Interviewer: How does a binder grip a surface where acidic side chains lie beside greasy ones? That is the problem posed by this DUF6984 domain-containing protein from Acinetobacter vivianii.

The target is: MKRLLKSGEKDFIFSMLDKINRKDYLSKIFDLVYVNEANDGGMGGLTFFIENNSDFDRSFGEVLVSVEFYDFDKIKVIATLNLDNKNQLYELDIFKVDFSPLSHPLDNSYRIERILD

The starting nanobody is: DVQLVESGGGLVNPGGSLRLSCAASGRTDGIYAMGWFRQAPGKEREFVVAITLGGRPDDAVSLEGRFTISRDNAKNTVYLQINSLRPEDTAVYYCASGMKTYDDEDGILSKTPYWGQGTLVTVSS

Predicted complex (target, then binder):
């Protein structure tokens, strides 16, 4: 079900974009962005909606930024922010390497350890 | 669905090396990561090493340096190289894969893990 992006999620995405000096994408996020939670076993992935009703099929375009951090259980997590085929924010892909759920809601309590190239 | 078949387990002496393989078959076009886990007797399954298979081929993540993962670029096959084997490495080693799909109508991302049946590695004490 579609919901608004939570403030913690927004803050974390801000931190990702800040690492690559691409805060310009924040204006697109802050314009009342709706998301669906990914069916990923509770890892915290999101799909972004550009608009409520689209006449165009969206597909993966490219990786914008990928970062590494550690969950509170010390398991490595990779967060990847992807753009669609029209260069708009498409998804936040969360991969916790042991496939277990993220132990805390995504926010700035997680510290980005490094950018993955 | 994806089927994972591990091979290469066996009995080895301490200090030795072993190479495990995991072949993925079936619906493999959505696999975004593959990895290895292990479960020693009386212990919980633990993460060993994983690699992403998407747009970042060098993003291997491992428990420690004795475990390395590599991929056959032509196949959905990954290998676990275990060096400097110790008796505490005795475990059933499981291959796992993450499958990524998108719903046709609303585009919701789904991620589903698949597991192999395991291959036993025994390090003599």
């Amino acid at each position: 079900m579609k919901r608004l992006l939570k403030s913690g999620e927004k803050d974390f995405i801000f931190s990702m974009l800040d690492k690559i000096n691409r805060k310009d994408y924040l204006s697109k996020i802050f314009d009342l962005v709706y998301v669906n939670e990914a069916n990923d076993g509770g890892m915290g992935g999101l799909t972004f909606f550009i608009e409520n009703n689209s006449d165009f099929d969206r597909s993966f375009g490219e990786v914008l930024v990928s970062v590494e951090f550690y969950d509170f259980d010390k398991i490595k997590v990779i967060a990847t922010l992807n753009l669609d085929n029209k260069n708009q924010l498409y998804e936040l892909d969360i991969f916790k390497v042991d496939f277990s759920p993220l132990s805390h809601p995504l926010d700035n309590s997680y510290r980005i350890e490094r950018i993955l190239d | 669905d994806v089927q994972l078949v591990e091979s290469g387990g066996g009995l080895v002496n301490p200090g030795g090396s072993l190479r495990l393989s995991c072949a993925a078959s079936g619906r493999t076009d959505g696999i975004y990561a593959m990895g290895w886990f292990r479960q020693a007797p009386g212990k919980e399954r633990e993460f060993v090493v994983a690699i992403t298979l998407g747009g970042r081929p060098d993003d291997a993540v491992s428990l420690e340096g004795r475990f390395t993962i590599s991929r056959d670029n032509a196949k959905n096959t990954v290998y676990l190289q275990i060096n400097s084997l110790r008796p505490e490495d005795t475990a059933v080693y499981y291959c796992a894969s993450g499958m990524k799909t998108y719903d046709d109508e609303d585009g919701i991302l789904s991620k589903t893990p698949y597991w192999g049946q395991g291959t036993l590695v025994t390090v003599s004490s």

Designer: The binder's Lys100 and Lys111 meet the acids, while its CDR1 loop and framework cover the target's Phe95, Val97 and Phe99. Numbering is sequential, not an antibody scheme. Structures and binding effects alike are computed, with no experimental test.

Interviewer: Each edit goes into the best binder so far, the incumbent. Does Ser110 to Val make it less effective?

Designer: No, it is predicted to be more effective. In CDR3, serine only grazes target Asn39, whereas valine rests against it, probably giving a snugger fit. This variant becomes the incumbent.

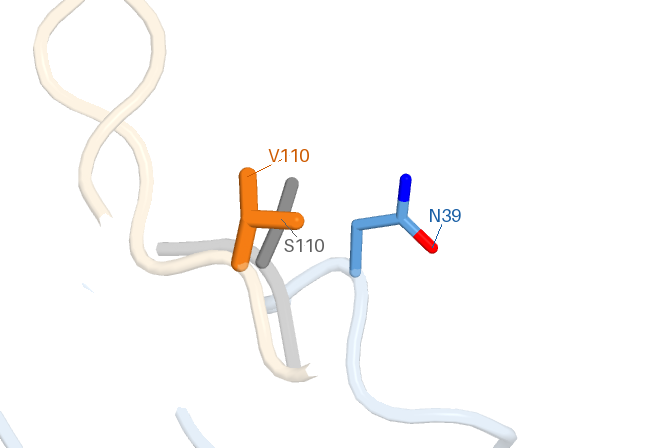
Ser110 to Val beside target Asn39, with the old side chain gray, the new orange and the target blue. Only one of the repeated predictions is pictured each time, with dashes for its possible hydrogen bonds; the description keeps to bonds found in a majority of the models.

Interviewer: Does Thr52 to Lys improve binding?

Designer: No, predicted binding worsens. This CDR2 residue trades contact with target Phe95 for a hydrogen bond to target Thr80, apparently poor compensation for leaving the ring.

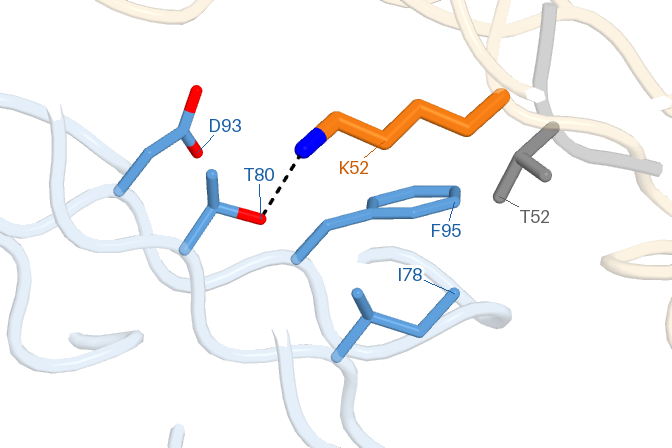
Thr52 to Lys near target Thr80 and Phe95.

Interviewer: Tell me if Tyr102 to Arg with Asp106 to Thr compromises binding.

Designer: It doesn't; modeled binding strengthens, and both CDR3 edits stay. Tyrosine hydrogen-bonds to target Glu91; arginine makes that a salt bridge and also hydrogen-bonds to target Tyr90. Residue 106 only skims target Phe49 either way. The charge pairing plausibly helps, but neither edit is isolated.

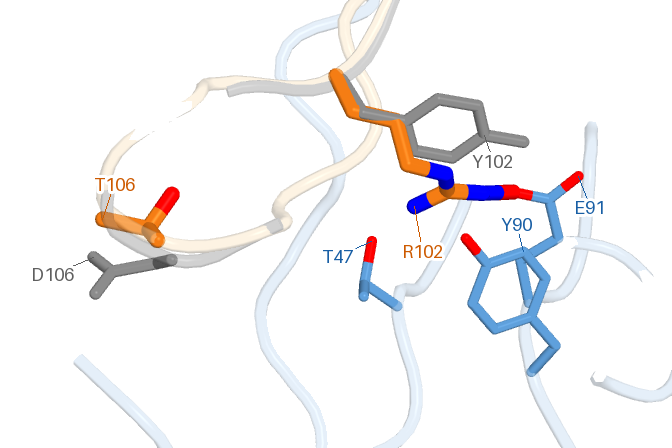
Tyr102 to Arg and Asp106 to Thr, with target Tyr90 and Glu91.

Interviewer: Can I order Ile108 to Thr with Lys111 to Gly without losing binding?

Designer: No, expect a steep drop. In CDR3, threonine hydrogen-bonds to target Asn36, which isoleucine simply touches. Glycine keeps the backbone pairing with target Asn39 but loses lysine's hold on target Asp40, Asp93 and Ile94. Binder Lys100 also releases target Glu91. Either edit could contribute.

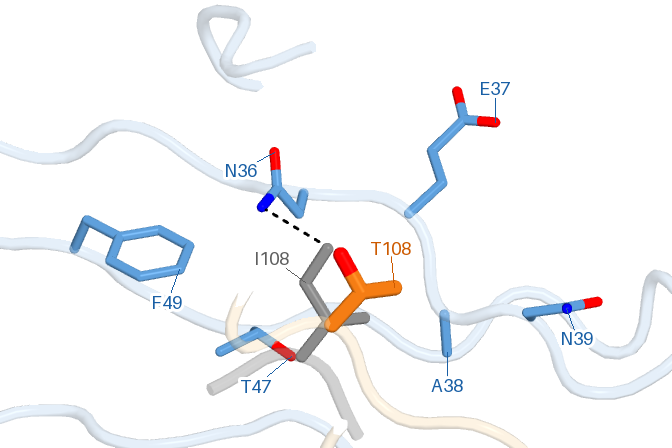
Ile108 to Thr near target Asn36 and Ala38.

Interviewer: Does Lys100 to Gly render the binder less effective?

Designer: Yes, far less, by prediction. This CDR3 lysine forms salt bridges with target Glu91 and Asp93. Glycine makes no lasting contact, presumably leaving those acids poorly compensated.

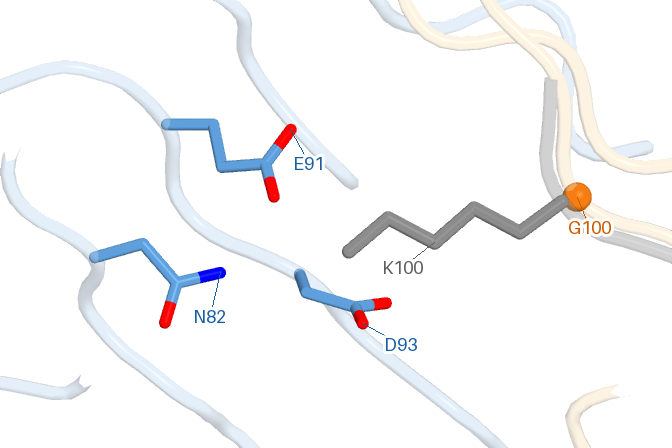
Lys100 to Gly near target Glu91 and Asp93.

Interviewer: Does Ala33 to Met with Lys111 to Asn improve binding?

Designer: No, computed binding is much worse. Methionine, in CDR1, touches target Phe95 as alanine does. Asparagine loses the salt bridge to target Asp93 and the hydrogen bond to target Ile94's backbone. Binder Thr52 and Ala96 also lose their aromatic partners, and the blame can't be divided.

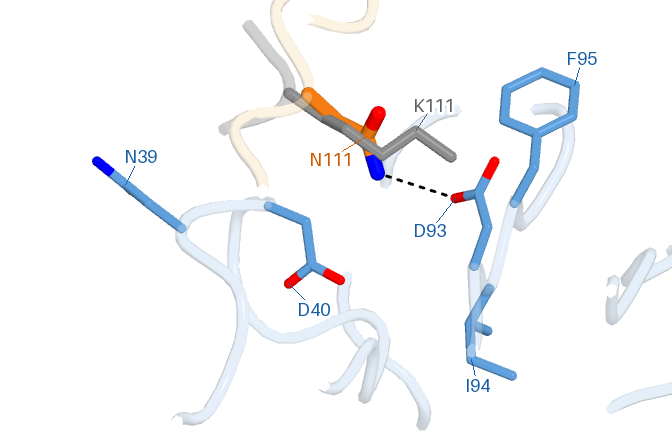
Lys111 to Asn near target Asp93 and Ile94.

Interviewer: Tell me if Tyr32 to Ser compromises binding.

Designer: Yes, predicted binding suffers. The CDR1 tyrosine lies against target Phe95, and serine seems too small to reach it.

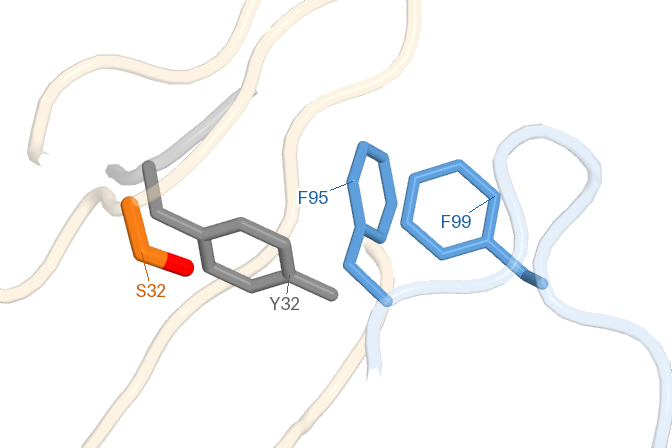
Tyr32 to Ser near target Phe95 and Phe99.

Interviewer: Can I safely order Lys111 to Arg?

Designer: No, binding is expected to fall sharply. Arginine keeps the salt bridge to target Asp93 but loses the hydrogen bond to target Ile94's backbone, and binder Pro113 leaves target Phe99. Charge alone seems insufficient: lysine's compact tip may fit where arginine's broad one cannot.

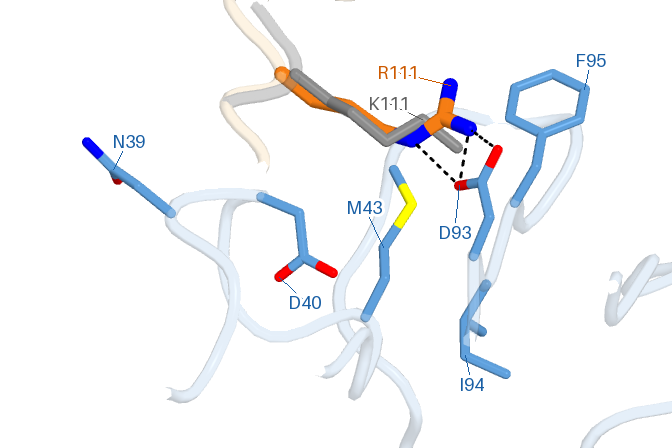
Lys111 to Arg near target Asp40, Asp93 and Ile94.

Interviewer: Does Ser97 to Gly with Ile108 to Leu make the binder less effective?

Designer: Yes, much less in the model. Residue 97, in CDR3, only brushes target Phe99 either way. Leucine keeps target Ala38 but loses Asn36, and binder Phe37 and Phe47 shed contacts. Altered branching or glycine's flexibility could be responsible.

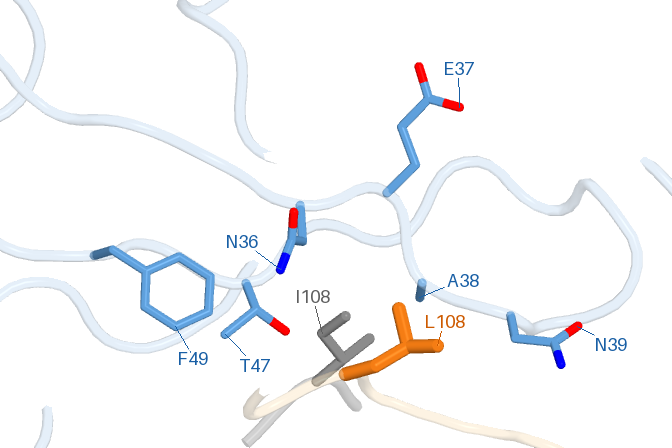
Ile108 to Leu near target Asn36 and Ala38.

Interviewer: Does Ala33 to Phe improve binding?

Designer: No, it is predicted to be far worse. The ring keeps alanine's contact with target Phe95 and adds Phe99, so contacts don't explain the loss. Crowding is one possibility.

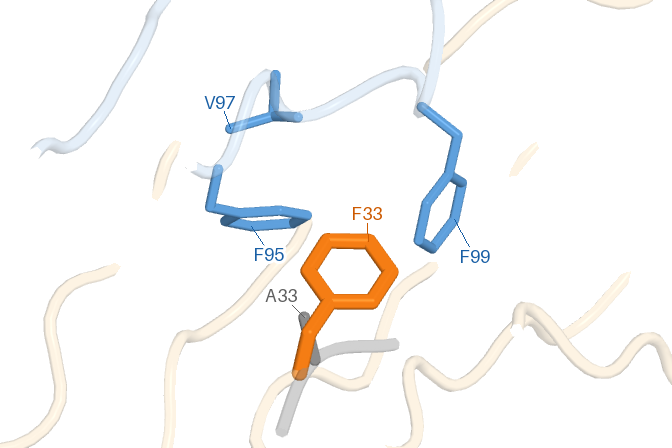
Ala33 to Phe near target Phe95 and Phe99.

Interviewer: Tell me if Leu109 to Phe compromises binding.

Designer: Yes, modeled binding weakens. This CDR3 residue retains its backbone hydrogen bonds but leaves target Ala38 for Thr47, Tyr90 and Glu91. Binder Arg102 loses its salt bridge to that glutamate, suggesting the ring intrudes.

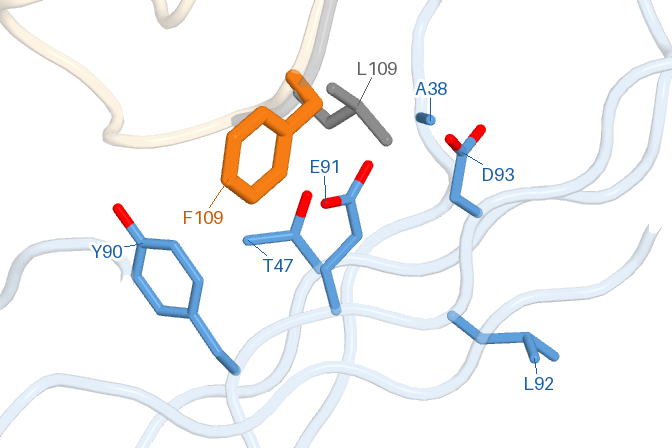
Leu109 to Phe near target Ala38, Tyr90 and Glu91.

Interviewer: Can I order Ser97 to Ile without worry?

Designer: Yes, binding is expected to hold steady, though the incumbent stays. Both side chains scarcely reach target Phe99, and binder Ala96 loses contact with that ring at no apparent cost.

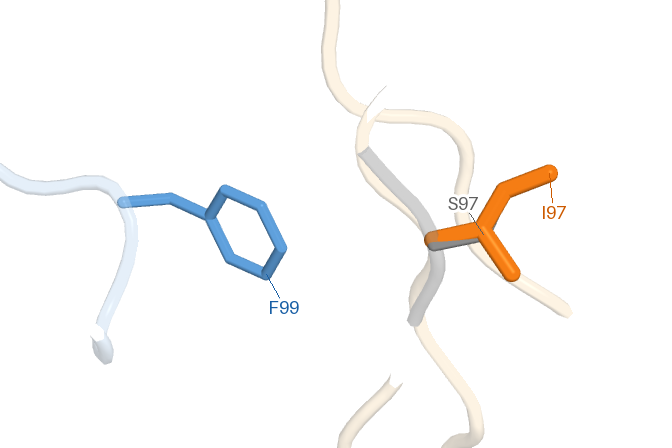
Ser97 to Ile near target Phe99.

Interviewer: Does Arg102 to Ala render the binder less effective?

Designer: Yes, the predicted loss is large. Alanine gives up the hydrogen bond and packing with target Tyr90 and the salt bridge to Glu91, which suggests these interactions matter.

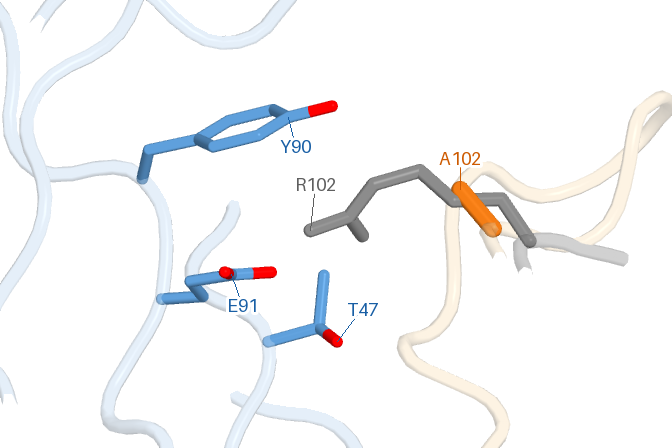
Arg102 to Ala near target Tyr90 and Glu91.

Interviewer: Does Tyr32 to Lys improve binding?

Designer: No, computed binding is far worse. Lysine abandons target Phe95 and hardly reaches Ile78 and Thr80. The binder shifts, gaining other contacts, while its Thr52 also leaves that ring. A charged chain seems a poor substitute for an aromatic face.

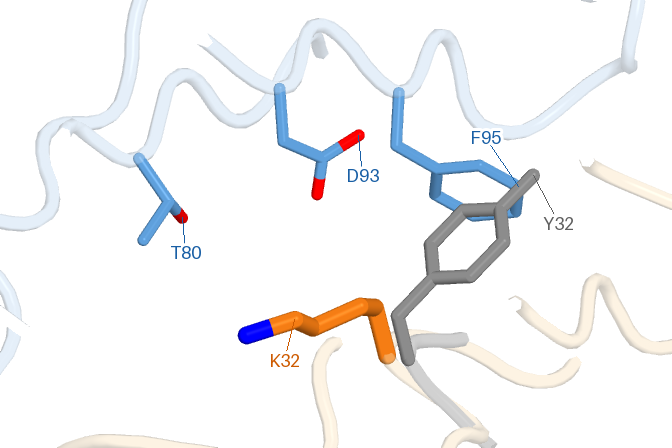
Tyr32 to Lys near target Thr80 and Phe95, with the old binder laid onto the new pose.

Interviewer: Tell me if Arg102 to Ser with Gly107 to Thr compromises binding.

Designer: Yes, severely, by prediction. In the incumbent, arginine holds target Tyr90 and Glu91, and glycine grazes target Thr47. This variant can't be placed reliably on the target, so its contacts offer no explanation.

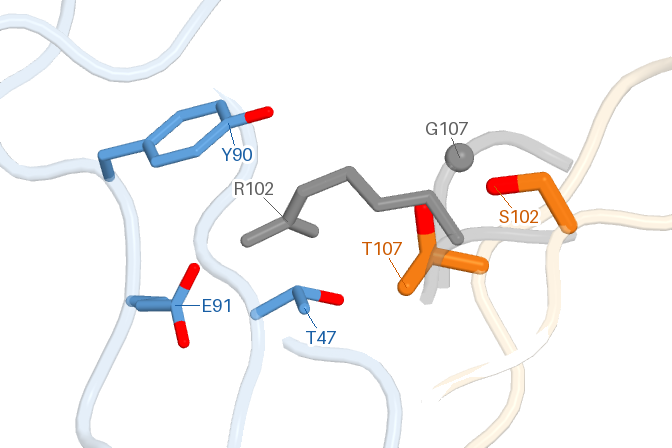
Arg102 to Ser and Gly107 to Thr, with target Thr47, Tyr90 and Glu91.

Interviewer: Can I order Pro57 to Thr with Arg102 to Leu and keep binding?

Designer: No, expect a large drop. Threonine loosens proline's CDR2 contact with target Asp117, and leucine loses target Tyr90 and Glu91. Binder Ile108 and Leu109 shed contacts too. That fits a preference for arginine, though either edit may hurt.

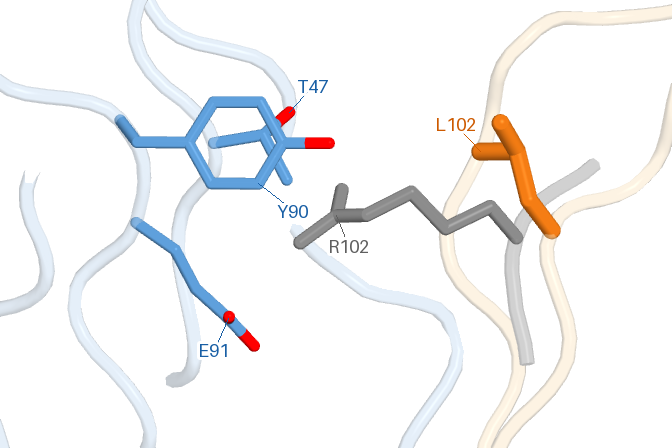
Arg102 to Leu near target Tyr90 and Glu91.

Interviewer: Does Asp58 to Tyr make the binder less effective?

Designer: No, it is predicted to be more effective, and it is kept. The CDR2 aspartate has no stable partner. Tyrosine hydrogen-bonds to target Glu68 and nestles against Lys76, Ile78 and Val97, a mixed patch that probably suits a ring with a polar tip. Binder Tyr32 gains target Phe99, while binder Asp59 loses both a repulsion from target Glu68 and a salt bridge to target Arg114.

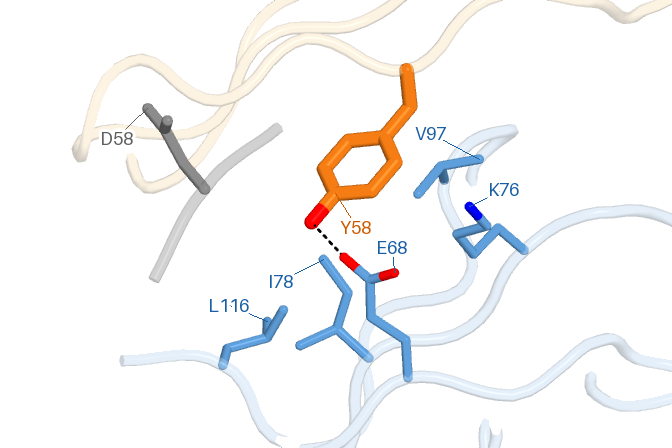
Asp58 to Tyr near target Glu68, Lys76, Ile78 and Val97, with the old binder laid onto the new pose.

Interviewer: Which variant is best overall?

Designer: That one, predicted to bind far better than the start. It carries Ser110 to Val, Tyr102 to Arg, Asp106 to Thr and Asp58 to Tyr.

Its sequence is: DVQLVESGGGLVNPGGSLRLSCAASGRTDGIYAMGWFRQAPGKEREFVVAITLGGRPYDAVSLEGRFTISRDNAKNTVYLQINSLRPEDTAVYYCASGMKTRDDETGILVKTPYWGQGTLVTVSS

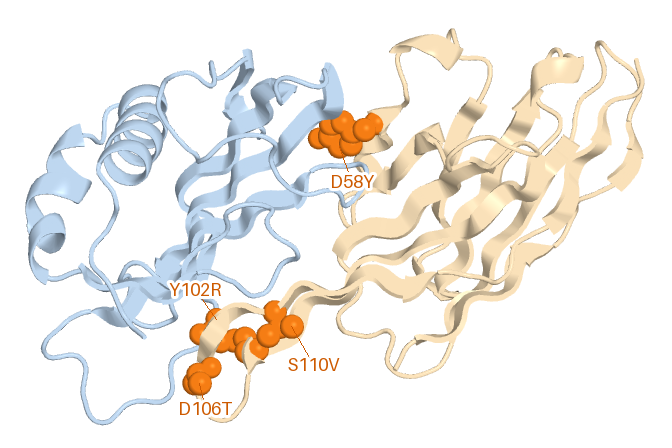
The final complex, with the target pale blue, the binder pale orange and changed side chains as orange spheres.

Interviewer: What does this target want from a binder?

Designer: The predictions favor specific positive side chains facing the target's Glu91 and Asp93: binder Lys100, Arg102 and Lys111, the last being lysine in particular. Around target Phe95, they favor aromatic Tyr32, small Ala33 and Thr52 on the binder, with framework Phe37 and Phe47 covering the adjoining target loop. Aliphatic binder residues at 108 to 110 suit the target's Asn36 to Asn39 stretch, and binder Tyr58 fills the patch beside target Glu68. They argue against stripping those positive charges, putting lysine at binder positions 32 or 52, or forcing phenylalanine into 33 or 109.